Interviewer: The site on this DUF4279 domain-containing protein from Acidobacteriota mixes aromatic rings, arginines and a loop bearing an aspartate. How does a nanobody satisfy both greasy and charged groups?

The target: MSHKYTVEFRIYGKSLDPAAVTADLGLEPCRTVNPGTRRADGRLLEGLWAFDGDPSEAFSGSLEEALRFVLDLLHPLKERILAYRTSAHLVWWCGHFQSSFDGGYTLSAAVLGQLSDFGVEFTVDNYFSESEATAE

The starting nanobody: QVQLQESGGGLVQPGGSLRLSCAASGSIFSIDTMGWYRQAPGKQRELVAAIDSYGSPKYADSVKGRFTISRDNAKNTVYLQMNSLKPEDTAVYYCTADDIGRNAVYWGQGTQVTVSS

This is the structural model for those sequences.
Amino acid sequence: MSHKYTVEFRIYGKSLDPAAVTADLGLEPCRTVNPGTRRADGRLLEGLWAFDGDPSEAFSGSLEEALRFVLDLLHPLKERILAYRTSAHLVWWCGHFQSSFDGGYTLSAAVLGQLSDFGVEFTVDNYFSESEATAE
Amino acid sequence: QVQLQESGGGLVQPGGSLRLSCAASGSIFSIDTMGWYRQAPGKQRELVAAIDSYGSPKYADSVKGRFTISRDNAKNTVYLQMNSLKPEDTAVYYCTADDIGRNAVYWGQGTQVTVSS
């Protein structure tokens, strides 16, 4: 079993100042991007503040456990985080790195309830690489 | 890190054709839209064409009907077929790619296209 998962909570905005988000929330992001670069289709790239809580490798094998980890860290700041909805787009950005064509994940009713209570868009991107799959 | 490598530029007579290629390599798992910009001397860089991961193309008005963008997702390569070339098409052509997973944009080094008799 070598499927891996990542979980990031992301704040996107056309005028986002990621350093200000860090100072406001007191959370160290795993990635930030300043807005304004041109995209491949000519539109402007939004700014980004992304948070994963610097998880241990032990969480990488279970989307459920990775989500619980980040949810627990964000829960005390929930209302402050959700205040960004007025000026930014919020999303759970999850990566599923597949080592085989088949396989997936189970989310408990408890985690689904916590995600619903947060009220933020949930995205899972699925990635498959034949060279990584054969190298396991 | 993602690297973009262009090829296929050169000198061609008006009315001629060229085909540009751009291959993406490295950590390419979240590359989505790929495209082409061009910059002529003394002018601002402008969008020429873009194509999303579903194969849906977008073109600048100045090239519509003459240029065709396509991609081979298995090779992570985008192509620009340029027909009926005009002296106004002379520019450095840059490949670009969006990385939606990293929220980043990558650029190639550029390839010169010169349309001259």

Designer: Initially, its CDR1 meets the target's Phe97 and Tyr127, its framework and CDR2 hold the target's Ala40–Gly42 loop, and its CDR3 reaches from the target's Arg39 to Tyr12. Numbering is sequential along each chain. All structures and outcomes here are computed, not measured.

Interviewer: Do F29D, T96N and A97P together hurt binding?

Designer: Yes, severely, by prediction. CDR1's Phe29 rests against target Phe97 and Tyr127, while CDR3's Thr96 and, faintly, Ala97 meet target Ala40. The variant has no reliable placement. A carboxylate probably suits those rings poorly, but blame is shared.

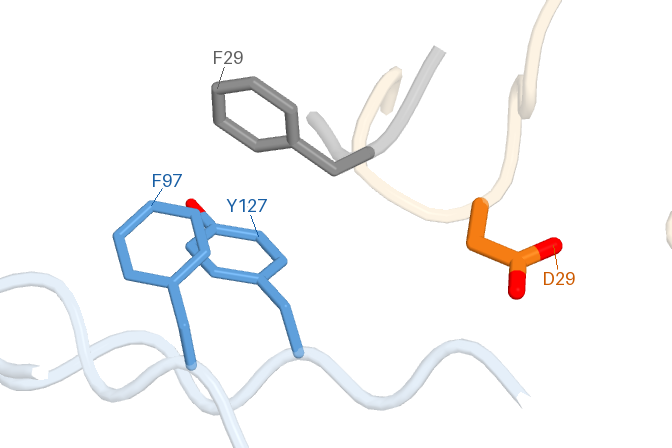
F29D overlaid on the earlier pose near target Phe97 and Tyr127, with old side chain gray, new orange and target residues blue. These views use one predicted model apiece and draw its polar contacts as dashes; the description keeps to bonds found in a majority of the models.

Interviewer: What is expected of F29W with D99W?

Designer: Binding is likely much impaired. CDR3's Asp99 has no steady partner to lose, yet the model cannot settle this variant. The contacts don't explain why.

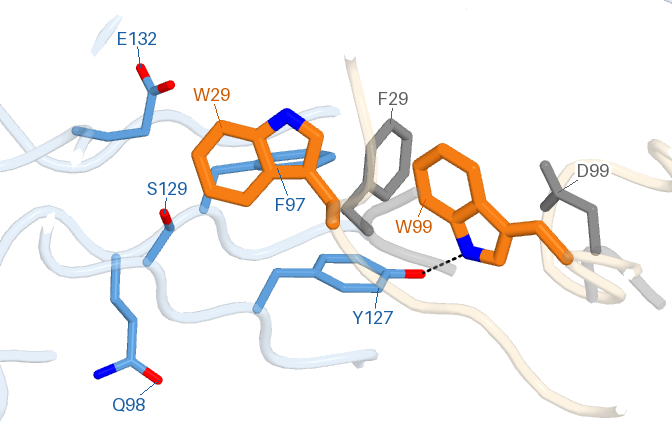
F29W and D99W near target Phe97 and Tyr127.

Interviewer: Suppose G35V were present. Would this be a poorer binder?

Designer: Yes, far poorer in the model, with no dependable pose. CDR1's Gly35 only grazes target Ala40, so I infer there is little room for a branched side chain.

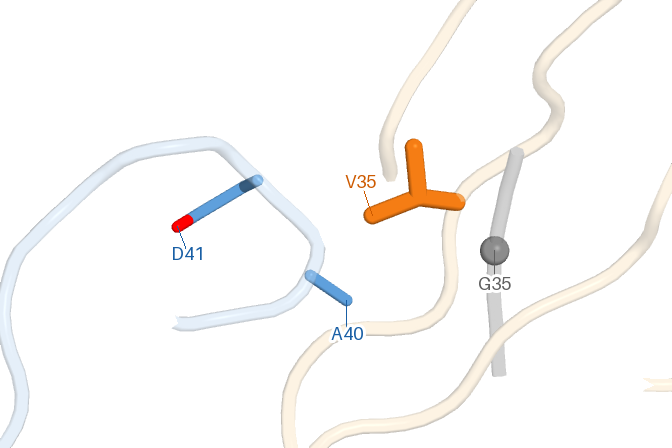
G35V near target Ala40 and Asp41.

Interviewer: True or false: the F29L, M34L, G101E variant binds less tightly.

Designer: True, predicted binding falls steeply and its position is uncertain. Phe29 loses its ring, CDR1's Met34 scarcely reaches target Ala40, and CDR3's Gly101 bonds to target Arg10 through backbone. No single replacement can be blamed.

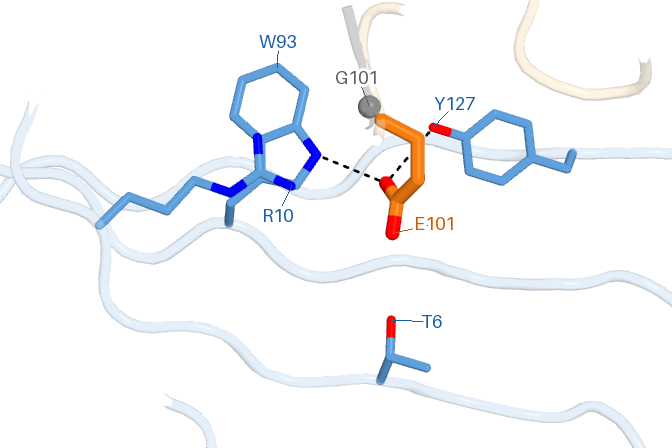
G101E near target Arg10 and Trp93.

Interviewer: Is it correct that F29W, K58I and N103Y together outperform the start?

Designer: Correct, as predicted, and this becomes the incumbent. Trp29 keeps target Phe97 and trades Tyr127 for Trp93. CDR2's Ile58 lies against target Asp41, replacing lysine's hydrogen bond to that backbone. CDR3's Tyr103 retains asparagine's contacts with target Tyr12, Leu45, Leu48 and the Glu46 backbone, adding Val33. Its ring plausibly fills this hydrophobic patch better, though credit is shared.

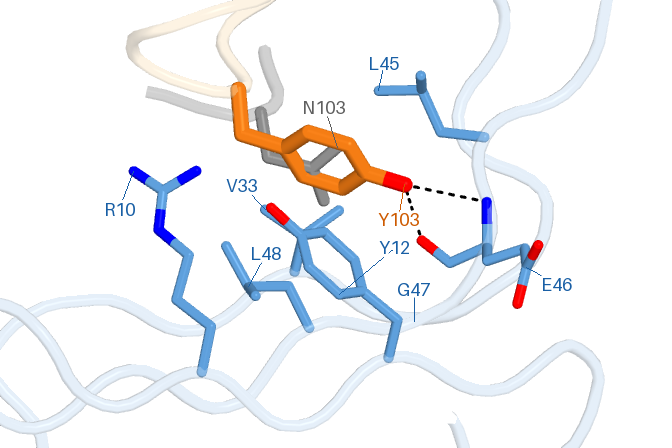
N103Y near target Tyr12, Val33, Leu45 and Leu48.

Interviewer: Do D98W and G101W hurt binding?

Designer: Yes, the prediction is weaker. Trp101 gains target Thr6, Phe97 and Tyr127. But in CDR3, Trp98 merely leans on target Arg39 and Leu45, forfeiting aspartate's salt bridge to Arg39 and hydrogen bond to the Ala40 backbone. Added surface apparently fails to repay that.

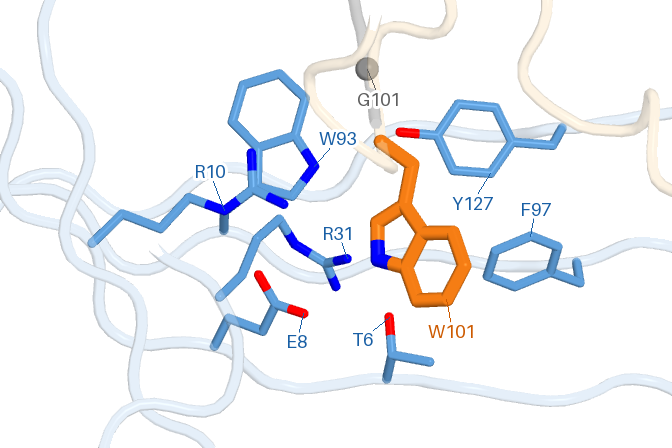
G101W near target Thr6, Phe97 and Tyr127.

Interviewer: What is the outlook for I58H, A97I and Y103K?

Designer: Likely far below the incumbent, without a trustworthy pose. Ile58's contact with target Asp41 is at stake, Ala97 gains bulk beside target Ala40, and lysine may bring unwelcome charge to Tyr103's hydrophobic patch.

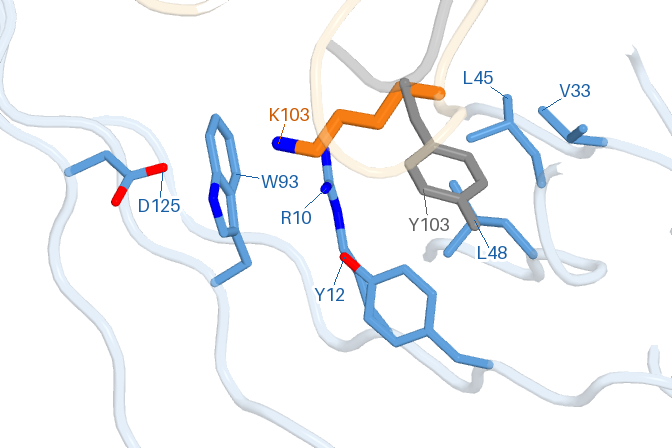
Y103K overlaid on the earlier pose near target Tyr12, Val33 and Leu48.

Interviewer: Would W29D, D98R and R102E make a poorer binder?

Designer: Yes, a much poorer one is expected, and its placement is unresolved. CDR3's Arg102 only brushes target Arg10 and Arg31. Likelier problems are losing Trp29's ring and turning Asp98 positive beside target Arg39.

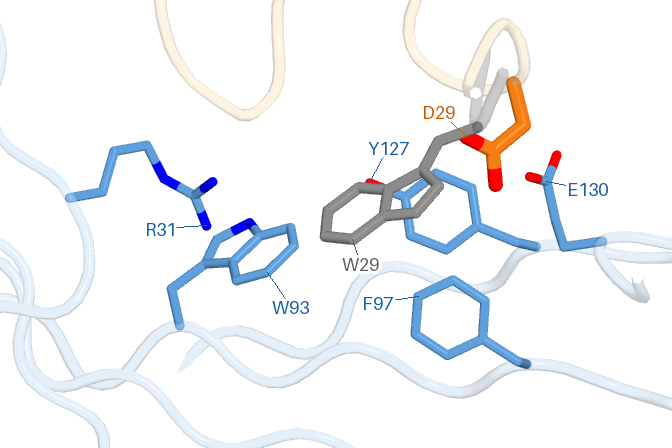
W29D overlaid on the earlier pose near target Trp93 and Phe97.

Interviewer: True or false: W29F with R102D binds less tightly than the incumbent.

Designer: True, by a large predicted margin. Phe29 returns from target Trp93 to Tyr127, keeping Phe97. Asp102 makes a backbone hydrogen bond to target Arg31, and binder Asp32 gains a salt bridge to target Arg39. These contacts don't account for the drop.

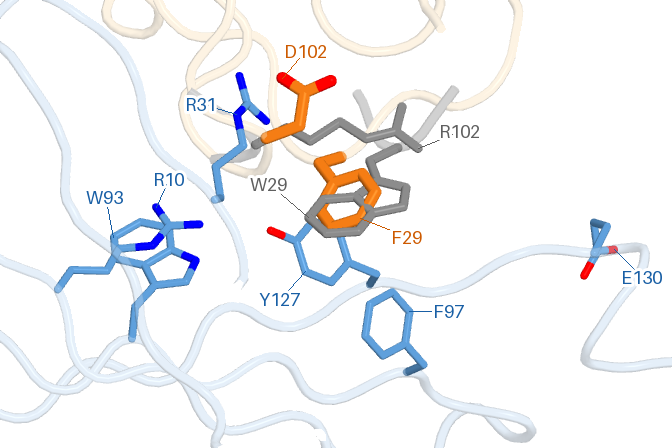
W29F and R102D near target Arg31, Phe97 and Tyr127.

Interviewer: Does D99W alone outperform the incumbent?

Designer: It does in the model, and is carried forward. Where aspartate had no steady partner, Trp99 lies against target Phe97 and Tyr127 and hydrogen-bonds to the latter, as an indole can. Trp29 leaves target Trp93 for Gln98, Phe128 and Ser129. The same two tryptophans fare badly in round two, so their value seems to depend on Ile58, Tyr103 or both.

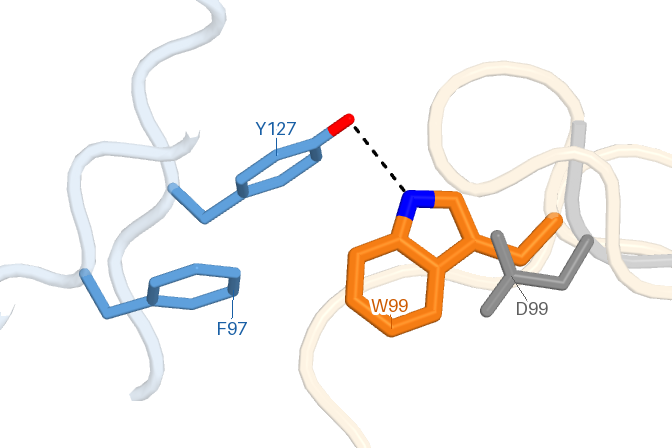
D99W near target Phe97 and Tyr127.

Interviewer: Do T33P and R102G hurt binding?

Designer: Yes, greatly, says the prediction, which finds no convincing arrangement. CDR1's Thr33 hydrogen-bonds to target Arg39 and touches Ala40 and Asp41; proline lacks its hydroxyl. Glycine may loosen the backbone through which Arg102 now bonds to target Arg10.

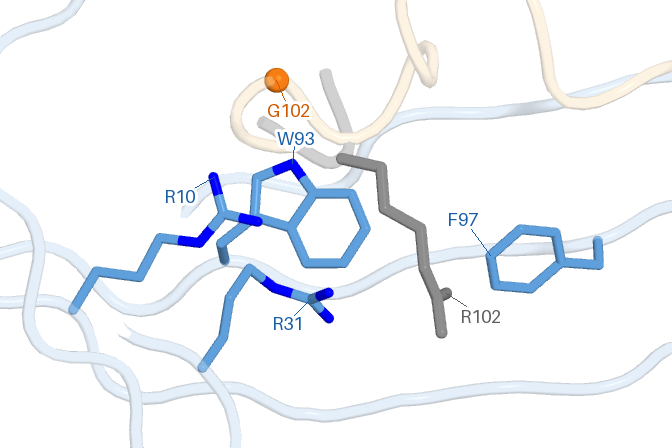
R102G near target Arg10 and Arg31.

Interviewer: What is expected of A97L with G101Q?

Designer: Binding is likely much impaired. Leu97, like alanine, hardly reaches target Ala40. Gln101 keeps glycine's backbone bond to target Arg10 but loses the one to Trp93. Hydrogen bonds from Thr33 to target Arg39 and Trp99 to target Tyr127 also vanish, suggesting that bulk shifts the loop.

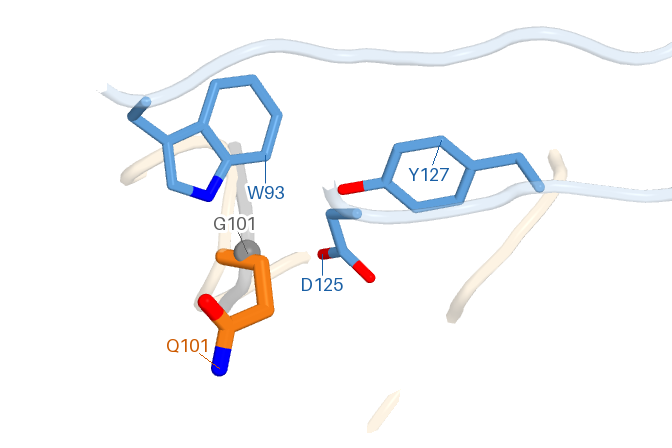
G101Q near target Trp93, Asp125 and Tyr127.

Interviewer: Suppose R102Y and A104V were present. A poorer binder?

Designer: No, a better one by prediction, and the new incumbent. Arg102 puts positive charge near target Arg31. Tyr102 removes that repulsion, keeps the backbone bond to target Arg10, hydrogen-bonds to Arg31 and nestles against it and Trp93. CDR3 position 104 has no steady contact either way, so tyrosine is the likelier contributor, though it is not isolated.

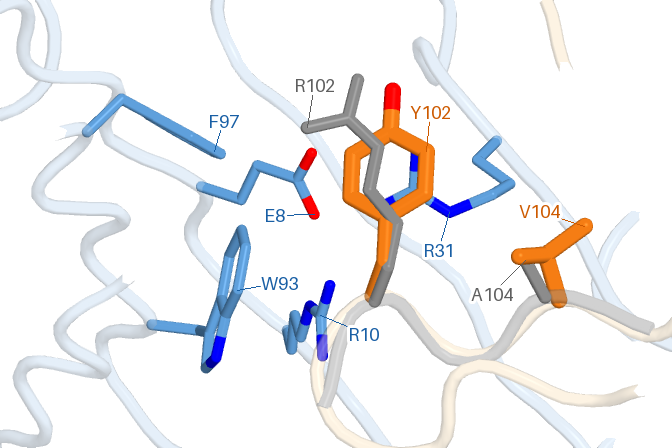
R102Y and A104V with target Arg10, Arg31 and Trp93.

Interviewer: True or false: D98E with Y102P binds less tightly.

Designer: True, much less in the model, and the pose is doubtful. Glutamate may overreach Asp98's bridge to target Arg39, while proline removes Tyr102's ring and backbone NH beside target Arg10 and Arg31.

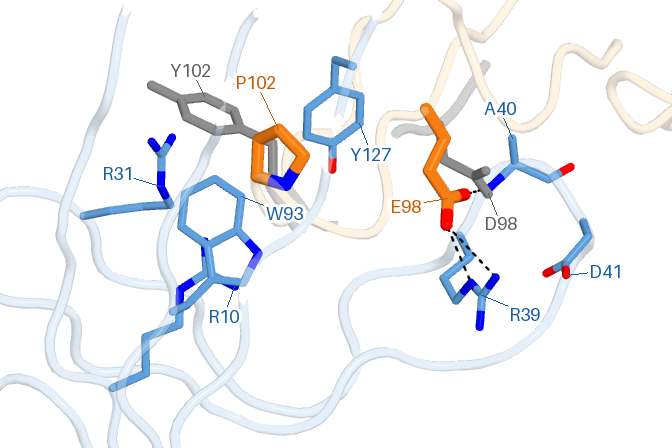
Y102P and D98E near target Arg10, Arg31 and Arg39.

Interviewer: Is it correct that W29R with G101T outperforms the incumbent?

Designer: Incorrect; it is predicted to underperform. Trp29 spans target Phe97, Tyr127, Phe128, Ser129 and Glu132, whereas arginine keeps only Phe97. Thr101 gains target Asp125 and a hydrogen bond to Tyr127 but loses the backbone bond to Trp93. The losses seem to dominate.

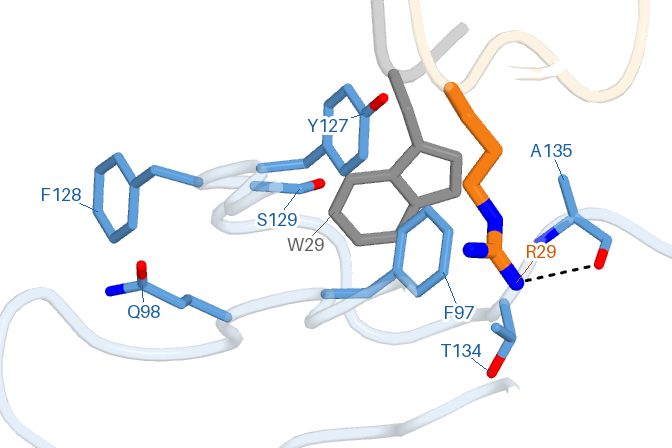
W29R near target Phe97, Tyr127 and Phe128.

Interviewer: Do S30Y, D98G and Y103W hurt binding?

Designer: Yes, heavily, as computed, with no credible pose. Glycine cannot make Asp98's salt bridge. Larger rings might also crowd target Tyr127, which CDR1's Ser30 touches, and the patch around Tyr103.

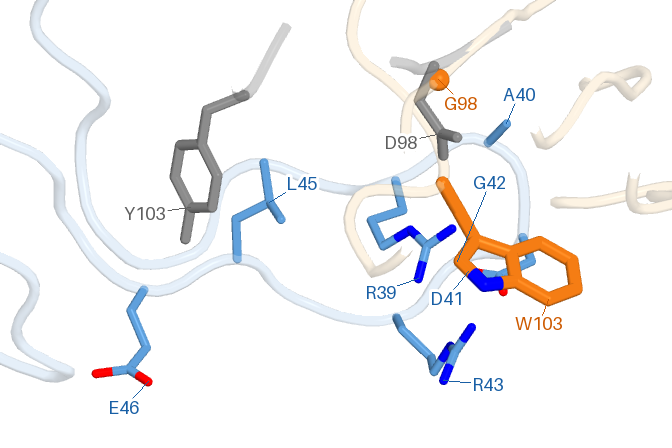
Y103W and D98G overlaid on the earlier pose near target Arg39 and Leu45.

Interviewer: What is the outlook for G35N with W99E?

Designer: Likely far weaker, with the placement uncertain. Asparagine may crowd target Ala40, as valine might, and glutamate removes Trp99's ring from target Phe97 and Tyr127.

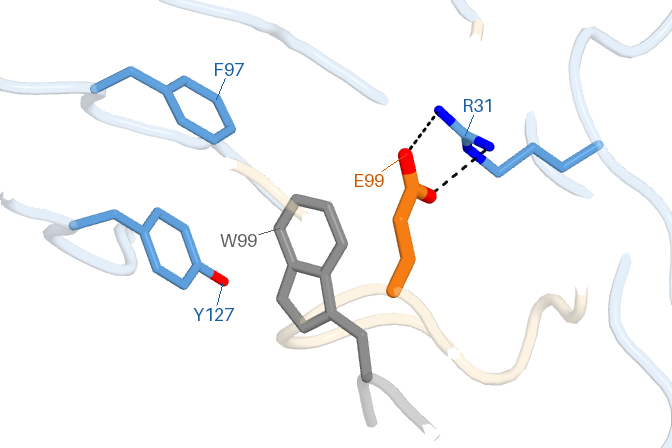
W99E near target Phe97 and Tyr127.

Interviewer: Would W29L, S30G and G35H make a poorer binder?

Designer: Yes, far poorer by prediction, and no pose is dependable. Leucine offers less surface than Trp29, glycine removes Ser30's side chain beside target Tyr127, and position 35 again gains bulk near target Ala40. Any could contribute.

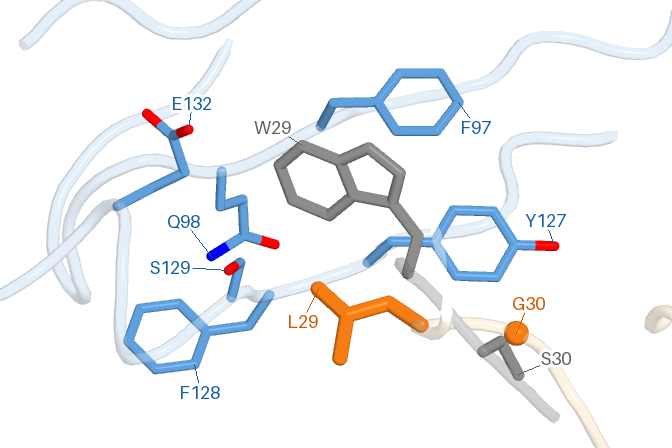
W29L and S30G overlaid on the earlier pose near target Phe97 and Tyr127.

Interviewer: Which design is best overall?

Designer: The one carrying F29W, K58I, D99W, R102Y, N103Y and A104V. It is predicted to bind far better than the start, with a confidently modelled interface.

Its sequence: QVQLQESGGGLVQPGGSLRLSCAASGSIWSIDTMGWYRQAPGKQRELVAAIDSYGSPIYADSVKGRFTISRDNAKNTVYLQMNSLKPEDTAVYYCTADWIGYYVVYWGQGTQVTVSS

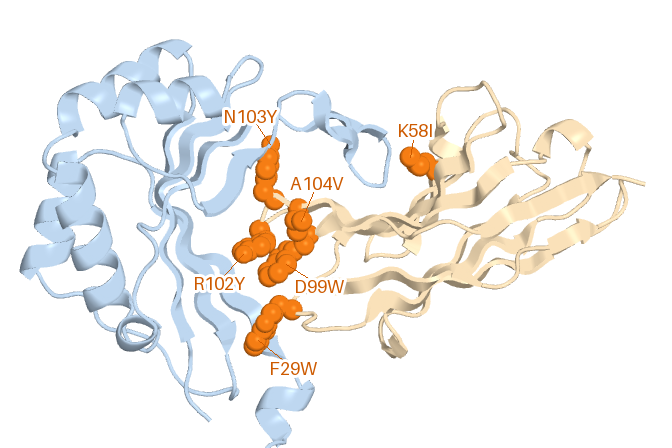
The final complex, target pale blue and binder pale orange, with side chains that differ from the start as orange spheres.

Interviewer: What does this target want from a binder?

Designer: The predictions favor aromatics: Trp29 and Trp99 against target Phe97 and Tyr127, Tyr102 against target Arg31 and Trp93, and Tyr103 in the patch around target Tyr12 and Leu48. They retain polar anchors to the target's Arg39 and adjoining loop through Asp98, Thr33 and framework Tyr37, with Ile58 alongside.

They disfavor enlarging Gly35, Ala97 or Gly101, replacing Asp98, adding proline to these loops, and swapping the interface rings for charges. Most of those warnings come from combined replacements; only G35V is isolated.